# Mutating a minibinder against an Archease domain-containing protein

The target was an Archease domain-containing protein from Candidatus Altarchaeales.

Target sequence: MEKFKFIDHISDLQFVAYGKTLNELFENCACAMFEGMMSEINVEEKFECSGNLISENLTDLLHDFLNELLFIFETEHRVFKKFIVDIKKNGNYNLNFIAAGDKSENYIVDVGIKGITYHGLSVEKKEIRGENFWEANVLCDI

Starting binder: QVNRPLTPEELERFRALLLSRLRSFLEMAARVAASPGTPDGPRLREEFPHKEKAFRRFVERYPVYIRALQ

Predicted complex (target, then binder):
């Protein structure tokens, strides 16, 4: 199963991501977002950032997660290669993450993301041939 | 919640980010206000709640940093 694919290259950055677990889905969404911004993919893992997010539903959780990574990119000038996500539900969804990467000044960022839109944003569990997986559709304003 | 301290330089970058998000929201609001009778009007009015929600969640997520700018 592919991790993600890009849908539209003209007016916005759109991707569909997949994962066998919610953790993998969110990790693959984060990878897609940074690979969509950058032409080079050999980001070194010199620094780690971590964080925590709580949301009532999965679309808000994904929106907040991707925006938190954009916040760190914009304020701390960091880009990321690897993500570890741990999502637990106890009433609300609680997400802990670790992101590993490098200073953005060492790389070329070709596409600036202004934010994640709620338009078309989805997180869905799907089944194909008896196998369950997760799918997300994400549209980034550029 | 995000409680990680930012350096003074990082906090100024946050100020720029906040202003950018506010300008984007206000521009959409202005386009919606001017939209009656235009071909794009229905689309703009449909998209505005999405833009409003995104901005509101941004502001609600970073209250510590917003207070630091005051």
């Amino acid at each position: 199963m592919e991790k993600f694919k890009f849908i539209d290259h003209i007016s916005d950055l759109q991707f569909v991501a997949y994962g066998k677990t919610l953790n993998e889905l969110f990790e693959n969404c984060a990878c897609a977002m940074f690979e969509g911004m950058m032409s080079e993919i050999n980001v070194e893992e010199k620094f780690e950032c971590s964080g925590n997010l709580i949301s009532e539903n999965l679309t808000d959780l994904l929106h907040d997660f991707l925006n938190e990574l954009l916040f760190i990119f914009e304020t701390e000038h960091r880009v990321f290669k690897k993500f570890i996500v741990d999502i637990k539900k106890n009433g609300n969804y609680n997400l802990n993450f670790i992101a590993a990467g490098d200073k953005s000044e060492n790389y070329i960022v070709d596409v600036g993301i202004k934010g994640i839109t709620y338009h078309g944003l989805s997180v869905e569990k799907k089944e194909i041939r008896g196998e369950n997986f997760w799918e997300a559709n994400v549209l980034c304003d550029i | 919640q995000v409680n990680r301290p930012l350096t003074p330089e990082e906090l100024e970058r946050f100020r720029a980010l906040l202003l950018s998000r506010l300008r984007s929201f206000l521009e959409m609001a202005a386009r919606v206000a001017a939209s009656p009778g235009t071909p794009d009007g229905p689309r703009l009015r449909e998209e505005f709640p999405h833009k409003e929600k995104a901005f509101r969640r941004f502001v609600e997520r970073y209250p510590v940093y917003i207070r630091a700018l005051q």

All structures were computed, and every effect on binding was predicted from them rather than measured.

## E to R at position 27

Taken on its own, this mutation appeared neutral for predicted binding, so the starting design remained the reference, the best design so far. Neither side chain at this spot in the binder's first helix made steady contact with the target, which probably explains why reversing the charge mattered so little.

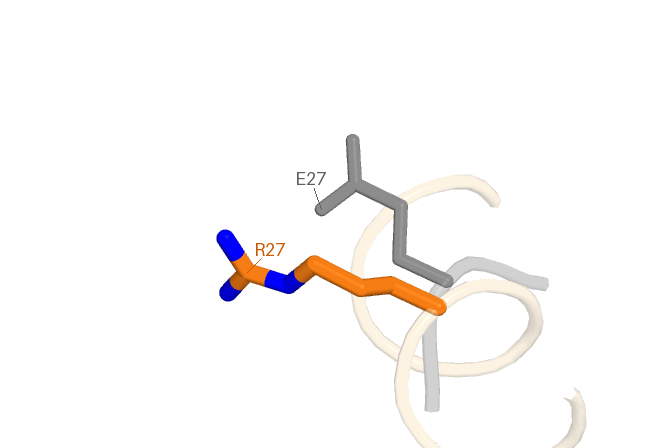
E to R at position 27, with no target residue near enough to draw; close-ups show old side chains in gray, new ones in orange and target residues in blue. Each close-up shows one of several predicted models, with close polar atoms joined by dashes; the text goes by what most predictions agree on, which may be fewer bonds.

## F to H at position 14

This mutant was predicted to bind far more loosely than the reference. In the first helix, phenylalanine had rested against the target's F71. Histidine touched both F71 and T75, but the binder's R4 lost its salt bridge to the target's E76. A smaller, more polar ring may be a poor partner for greasy F71.

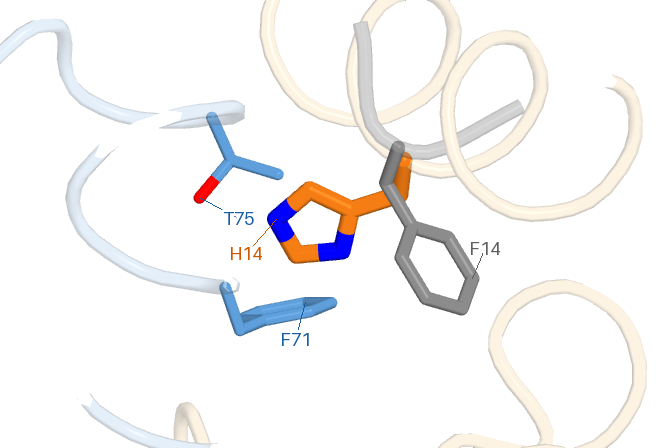
F to H at position 14, with target F71 and T75.

## R to Y at position 13

Against the reference, tyrosine was predicted to make a much poorer binder. This first-helix arginine had lain against the target's T75 and H77 and hydrogen-bonded to the T75 backbone. The mutant could not be placed reliably, so its contacts were unknown.

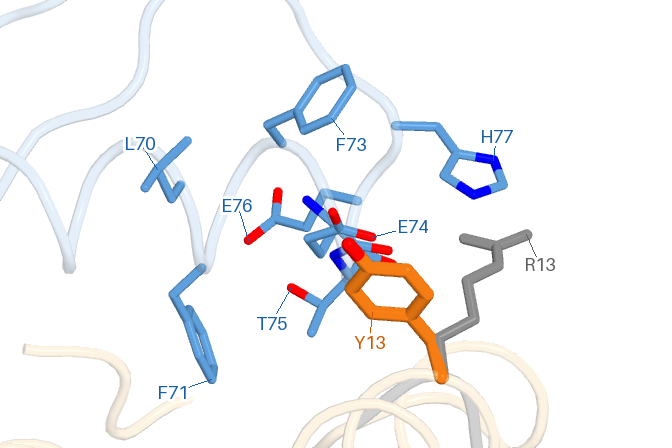
R to Y at position 13, laid onto the earlier pose, with target residues including T75 and H77.

## Y to K at position 62

Swapping in lysine severely impaired modelled binding. From a binder loop, tyrosine had hydrogen-bonded to the target's E68 and leaned on F71. Lysine held neither contact, despite a charge that might have suited E68.

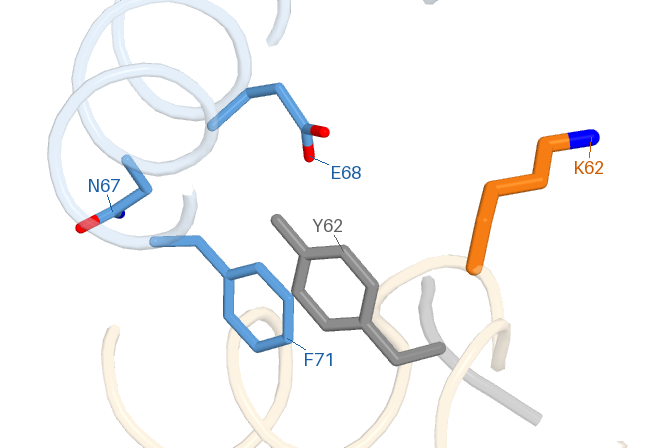
Y to K at position 62, with target N67, E68 and F71.

## R to Q at position 4

By itself, this mutation appeared to strongly disfavor binding in the predictions. The arginine, in the binder's opening loop, had formed a salt bridge with the target's E76, which neutral glutamine cannot do. No trustworthy pose emerged to show what happened instead.

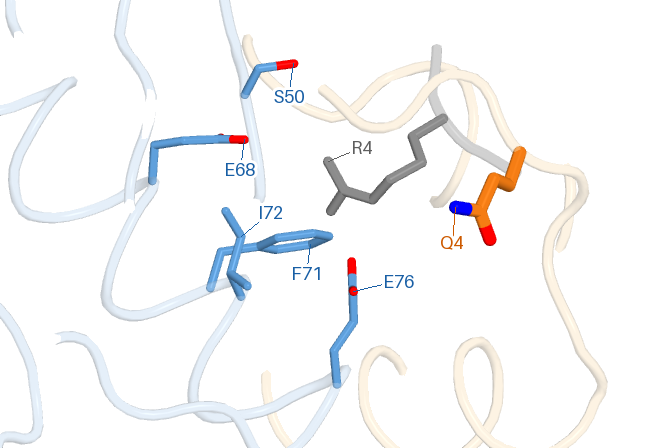
R to Q at position 4, laid onto the earlier pose, with target residues including E76.

## Y to N at position 62

The asparagine mutant was expected to bind far more weakly than the reference, and its placement was uncertain. Asparagine can hydrogen-bond, but it probably lacked tyrosine's reach toward the target's E68 and had no ring to offer F71.

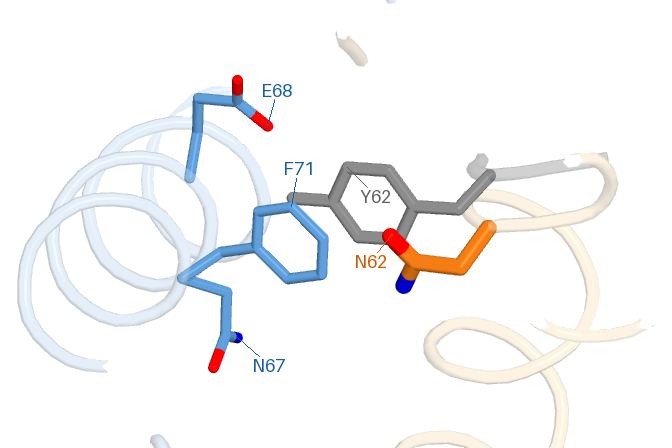
Y to N at position 62, with target N67, E68 and F71.

## R to Q at position 13

Compared with the reference, glutamine left a much poorer predicted binder. It still touched the target's T75, but gave up arginine's backbone hydrogen bond and its contact with H77. The binder's L17 also lost touch with the target's E74.

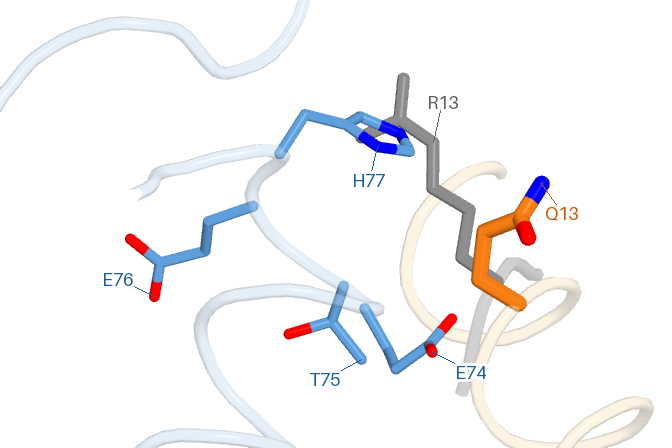
R to Q at position 13, with target E74, T75, E76 and H77.

## R to K at position 13

Putting lysine here sharply reduced predicted binding. It kept the positive charge and the contacts with the target's T75 and H77, but not the hydrogen bond to the T75 backbone. Alongside tyrosine and glutamine, this suggested that the site needed the reach and hydrogen-bonding geometry of arginine's guanidinium group.

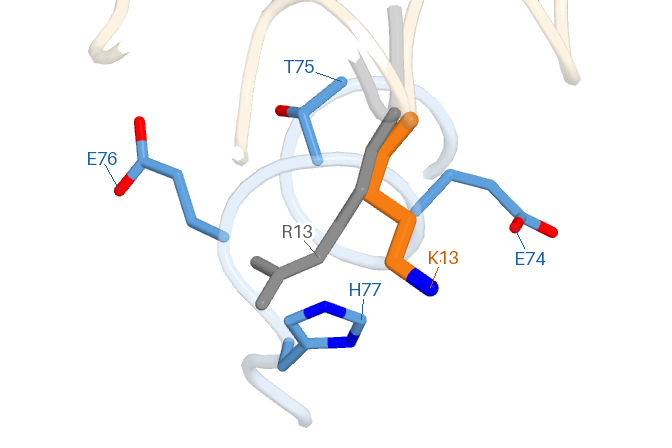
R to K at position 13, with target E74, T75, E76 and H77.

## Y to F at position 62

On its own, phenylalanine appeared highly unfavorable for computed binding. Removing just the hydroxyl cost both the hydrogen bond to the target's E68 and steady contact with F71. As with lysine, the binder's R4 also lost its salt bridge. All three substitutions were consistent with a need for ring and hydroxyl together.

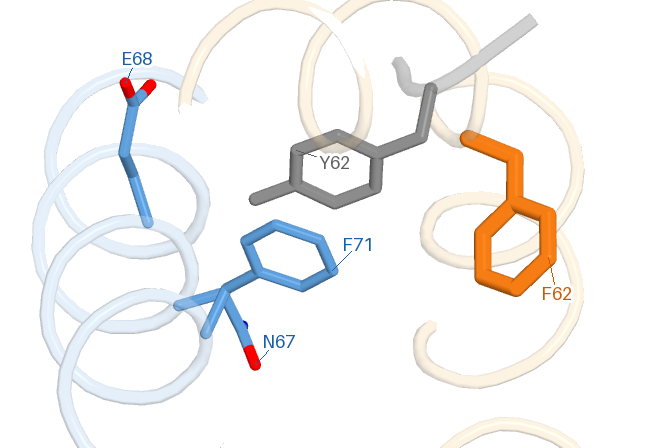
Y to F at position 62, with target N67, E68 and F71.

## E to D at position 10

This mutant came out far looser than the reference in the predictions. The first-helix glutamate had sat against the target's T75 and E76, despite sharing E76's negative charge. Aspartate, one carbon shorter, kept the charge but held neither contact, suggesting that length mattered.

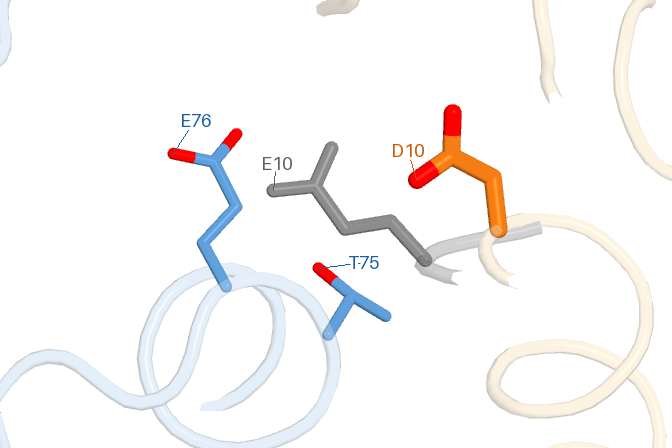
E to D at position 10, with target T75 and E76.

## R to Y at position 21

Relative to the reference, tyrosine was predicted to give a far weaker binder. Arginine had reached from the first helix to hydrogen-bond with the backbone of the target's K114. Tyrosine only grazed N67 and K114, and the binder shifted. New contacts elsewhere apparently did not compensate.

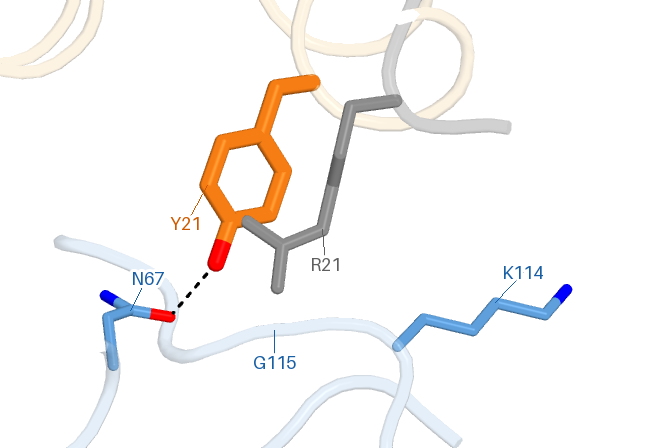
R to Y at position 21, with target N67, K114 and G115.

## L to N at position 17

Introducing asparagine left predicted binding essentially unchanged, and the mutation was not kept. Leucine, in the first helix, had nestled against the target's F71 and E74. Asparagine still touched F71 and hydrogen-bonded to E74, perhaps offsetting the loss of hydrophobic surface.

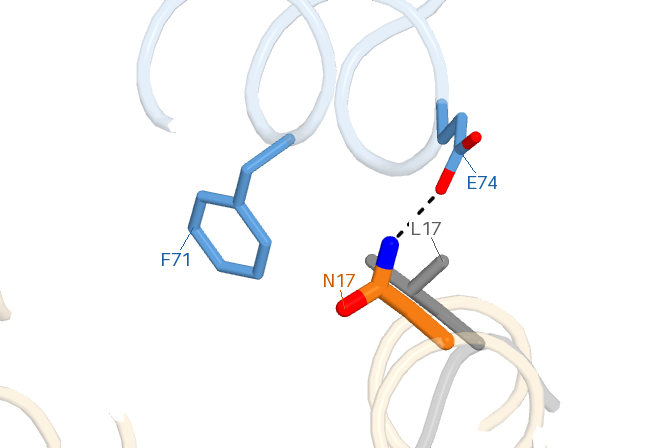
L to N at position 17, with target F71 and E74.

## V to T at position 2

Taken alone, this mutation appeared to favor predicted binding, and the mutant became the new reference. Valine, in the opening loop, had only brushed the target's E68, and threonine brushed N52 and E68. A hydroxyl may suit these polar neighbors, but such faint contacts did not explain the gain.

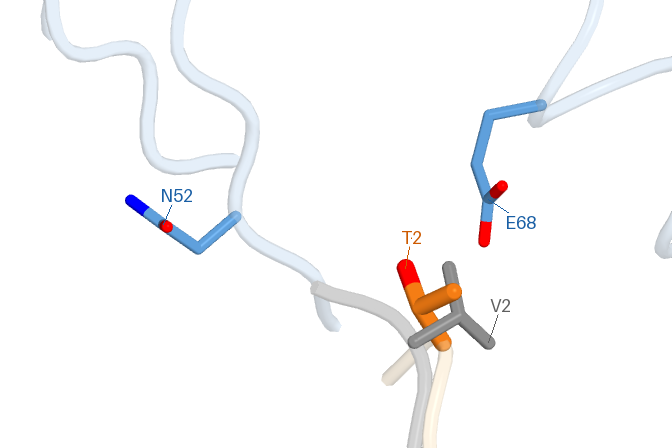
V to T at position 2, with target N52 and E68.

## R to K at position 61

This mutant was predicted to be looser than the new reference. Arginine, in the binder's second helix, had lain against the target's L53 and formed a salt bridge with E68. Lysine kept the bridge and added a hydrogen bond to the backbone of the target's D64, but left L53. Arginine's broader tip may have been better at serving both L53 and E68.

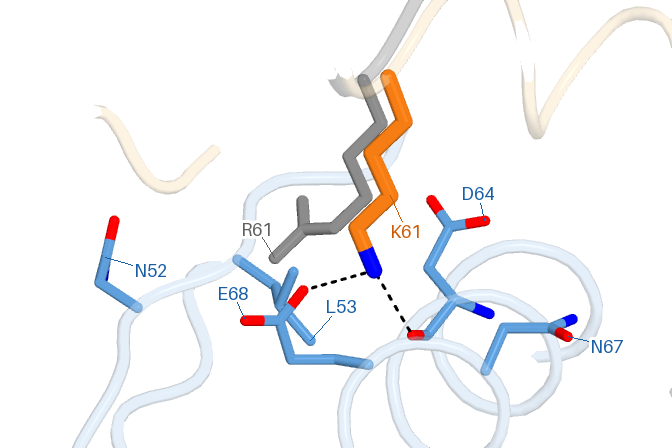
R to K at position 61, with target residues including L53, D64 and E68.

## R to F at position 4

Against the reference, phenylalanine made a poorer predicted binder. The salt bridge to the target's E76 disappeared, and the ring found no lasting partner. Together with the glutamine mutant, this pointed to a preference for positive charge here.

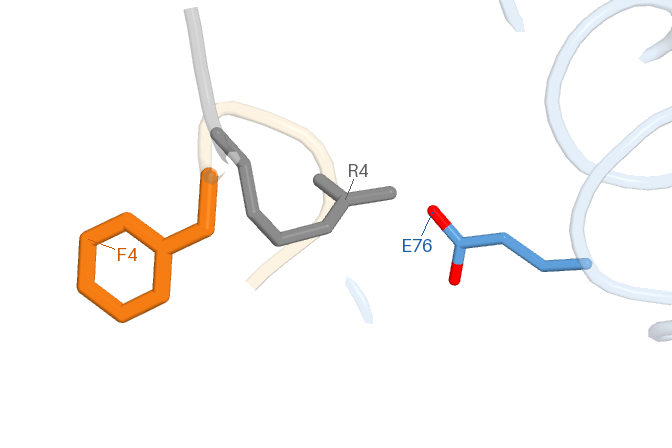
R to F at position 4, with target E76.

## H to L at position 50

Swapped into the reference, leucine boosted modelled binding and was carried forward alongside T2. Histidine, in the second helix, had contacted the target's Y118 and H119, whereas leucine contacted only Y118. A nonpolar side chain may have fitted that aromatic ring well enough to outweigh losing H119.

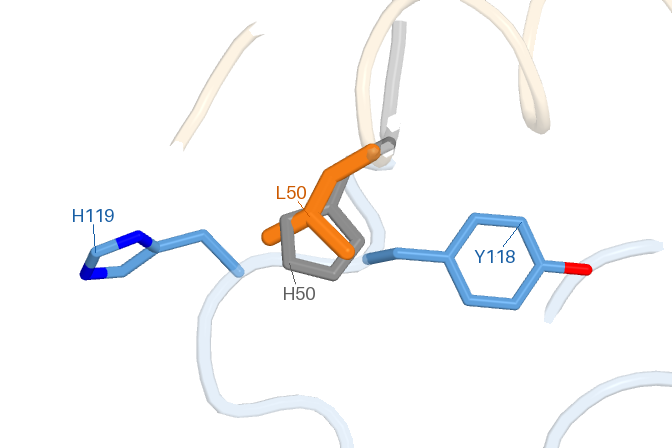
H to L at position 50, with target Y118 and H119.

## E to G at position 10

In isolation, glycine appeared to disfavor predicted binding. It removed the like-charge pairing with the target's E76, but also lost that contact and only skimmed T75. As with aspartate, glutamate's reach seemed to be missed, and glycine may also have destabilized the helix.

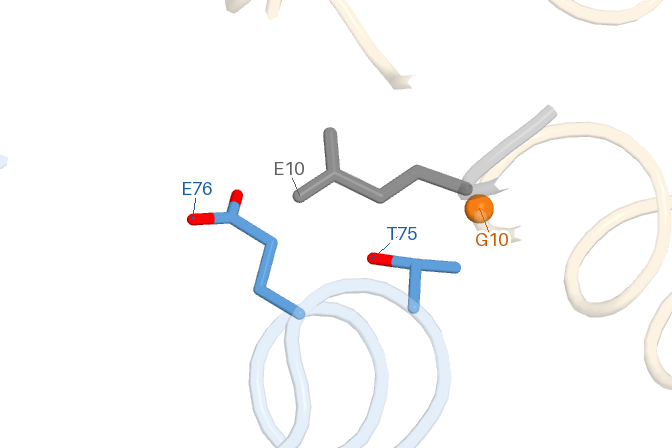
E to G at position 10, with target T75 and E76.

## The final design

The best design carried two mutations, V to T at position 2 and H to L at position 50. It had a confidently modelled interface and was predicted to bind better than the starting design.

Final binder: QTNRPLTPEELERFRALLLSRLRSFLEMAARVAASPGTPDGPRLREEFPLKEKAFRRFVERYPVYIRALQ

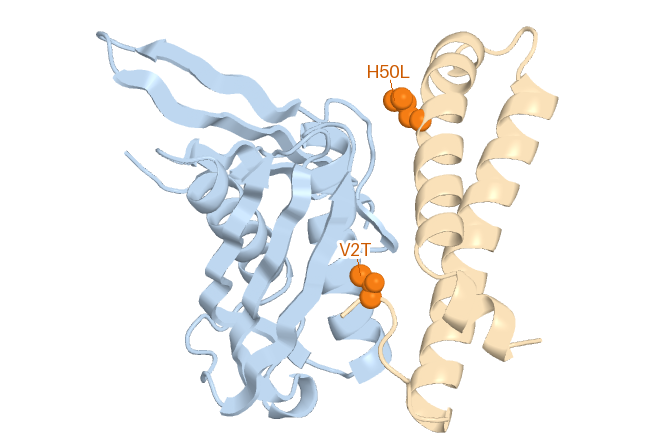
The final complex, with the target in pale blue, the binder in pale orange and the mutated side chains as orange spheres.

## What this target wants from a binder

The predictions favored aromatic binder residues around the target's F71: phenylalanine at position 14, and tyrosine at 62, whose hydroxyl also reached the target's E68. They favored arginine at 13 and 21 for hydrogen bonds to the backbone of the target's T75 and K114, and at 4 and 61 for salt bridges to its E76 and E68. Binder position 10 did best with a full-length glutamate.

Beside the target's Y118, leucine was favored at binder position 50. The binder's K53 and R57 also touched Y118 and paired with the target's D60, though neither was tested. Threonine was preferred at binder position 2, while 17 tolerated asparagine and 27 tolerated a charge reversal.

Above all, the predictions argued against assuming that similar side chains were interchangeable at this interface. Lysine for arginine at 13 or 61, aspartate for glutamate at 10 and phenylalanine for tyrosine at 62 all weakened predicted binding.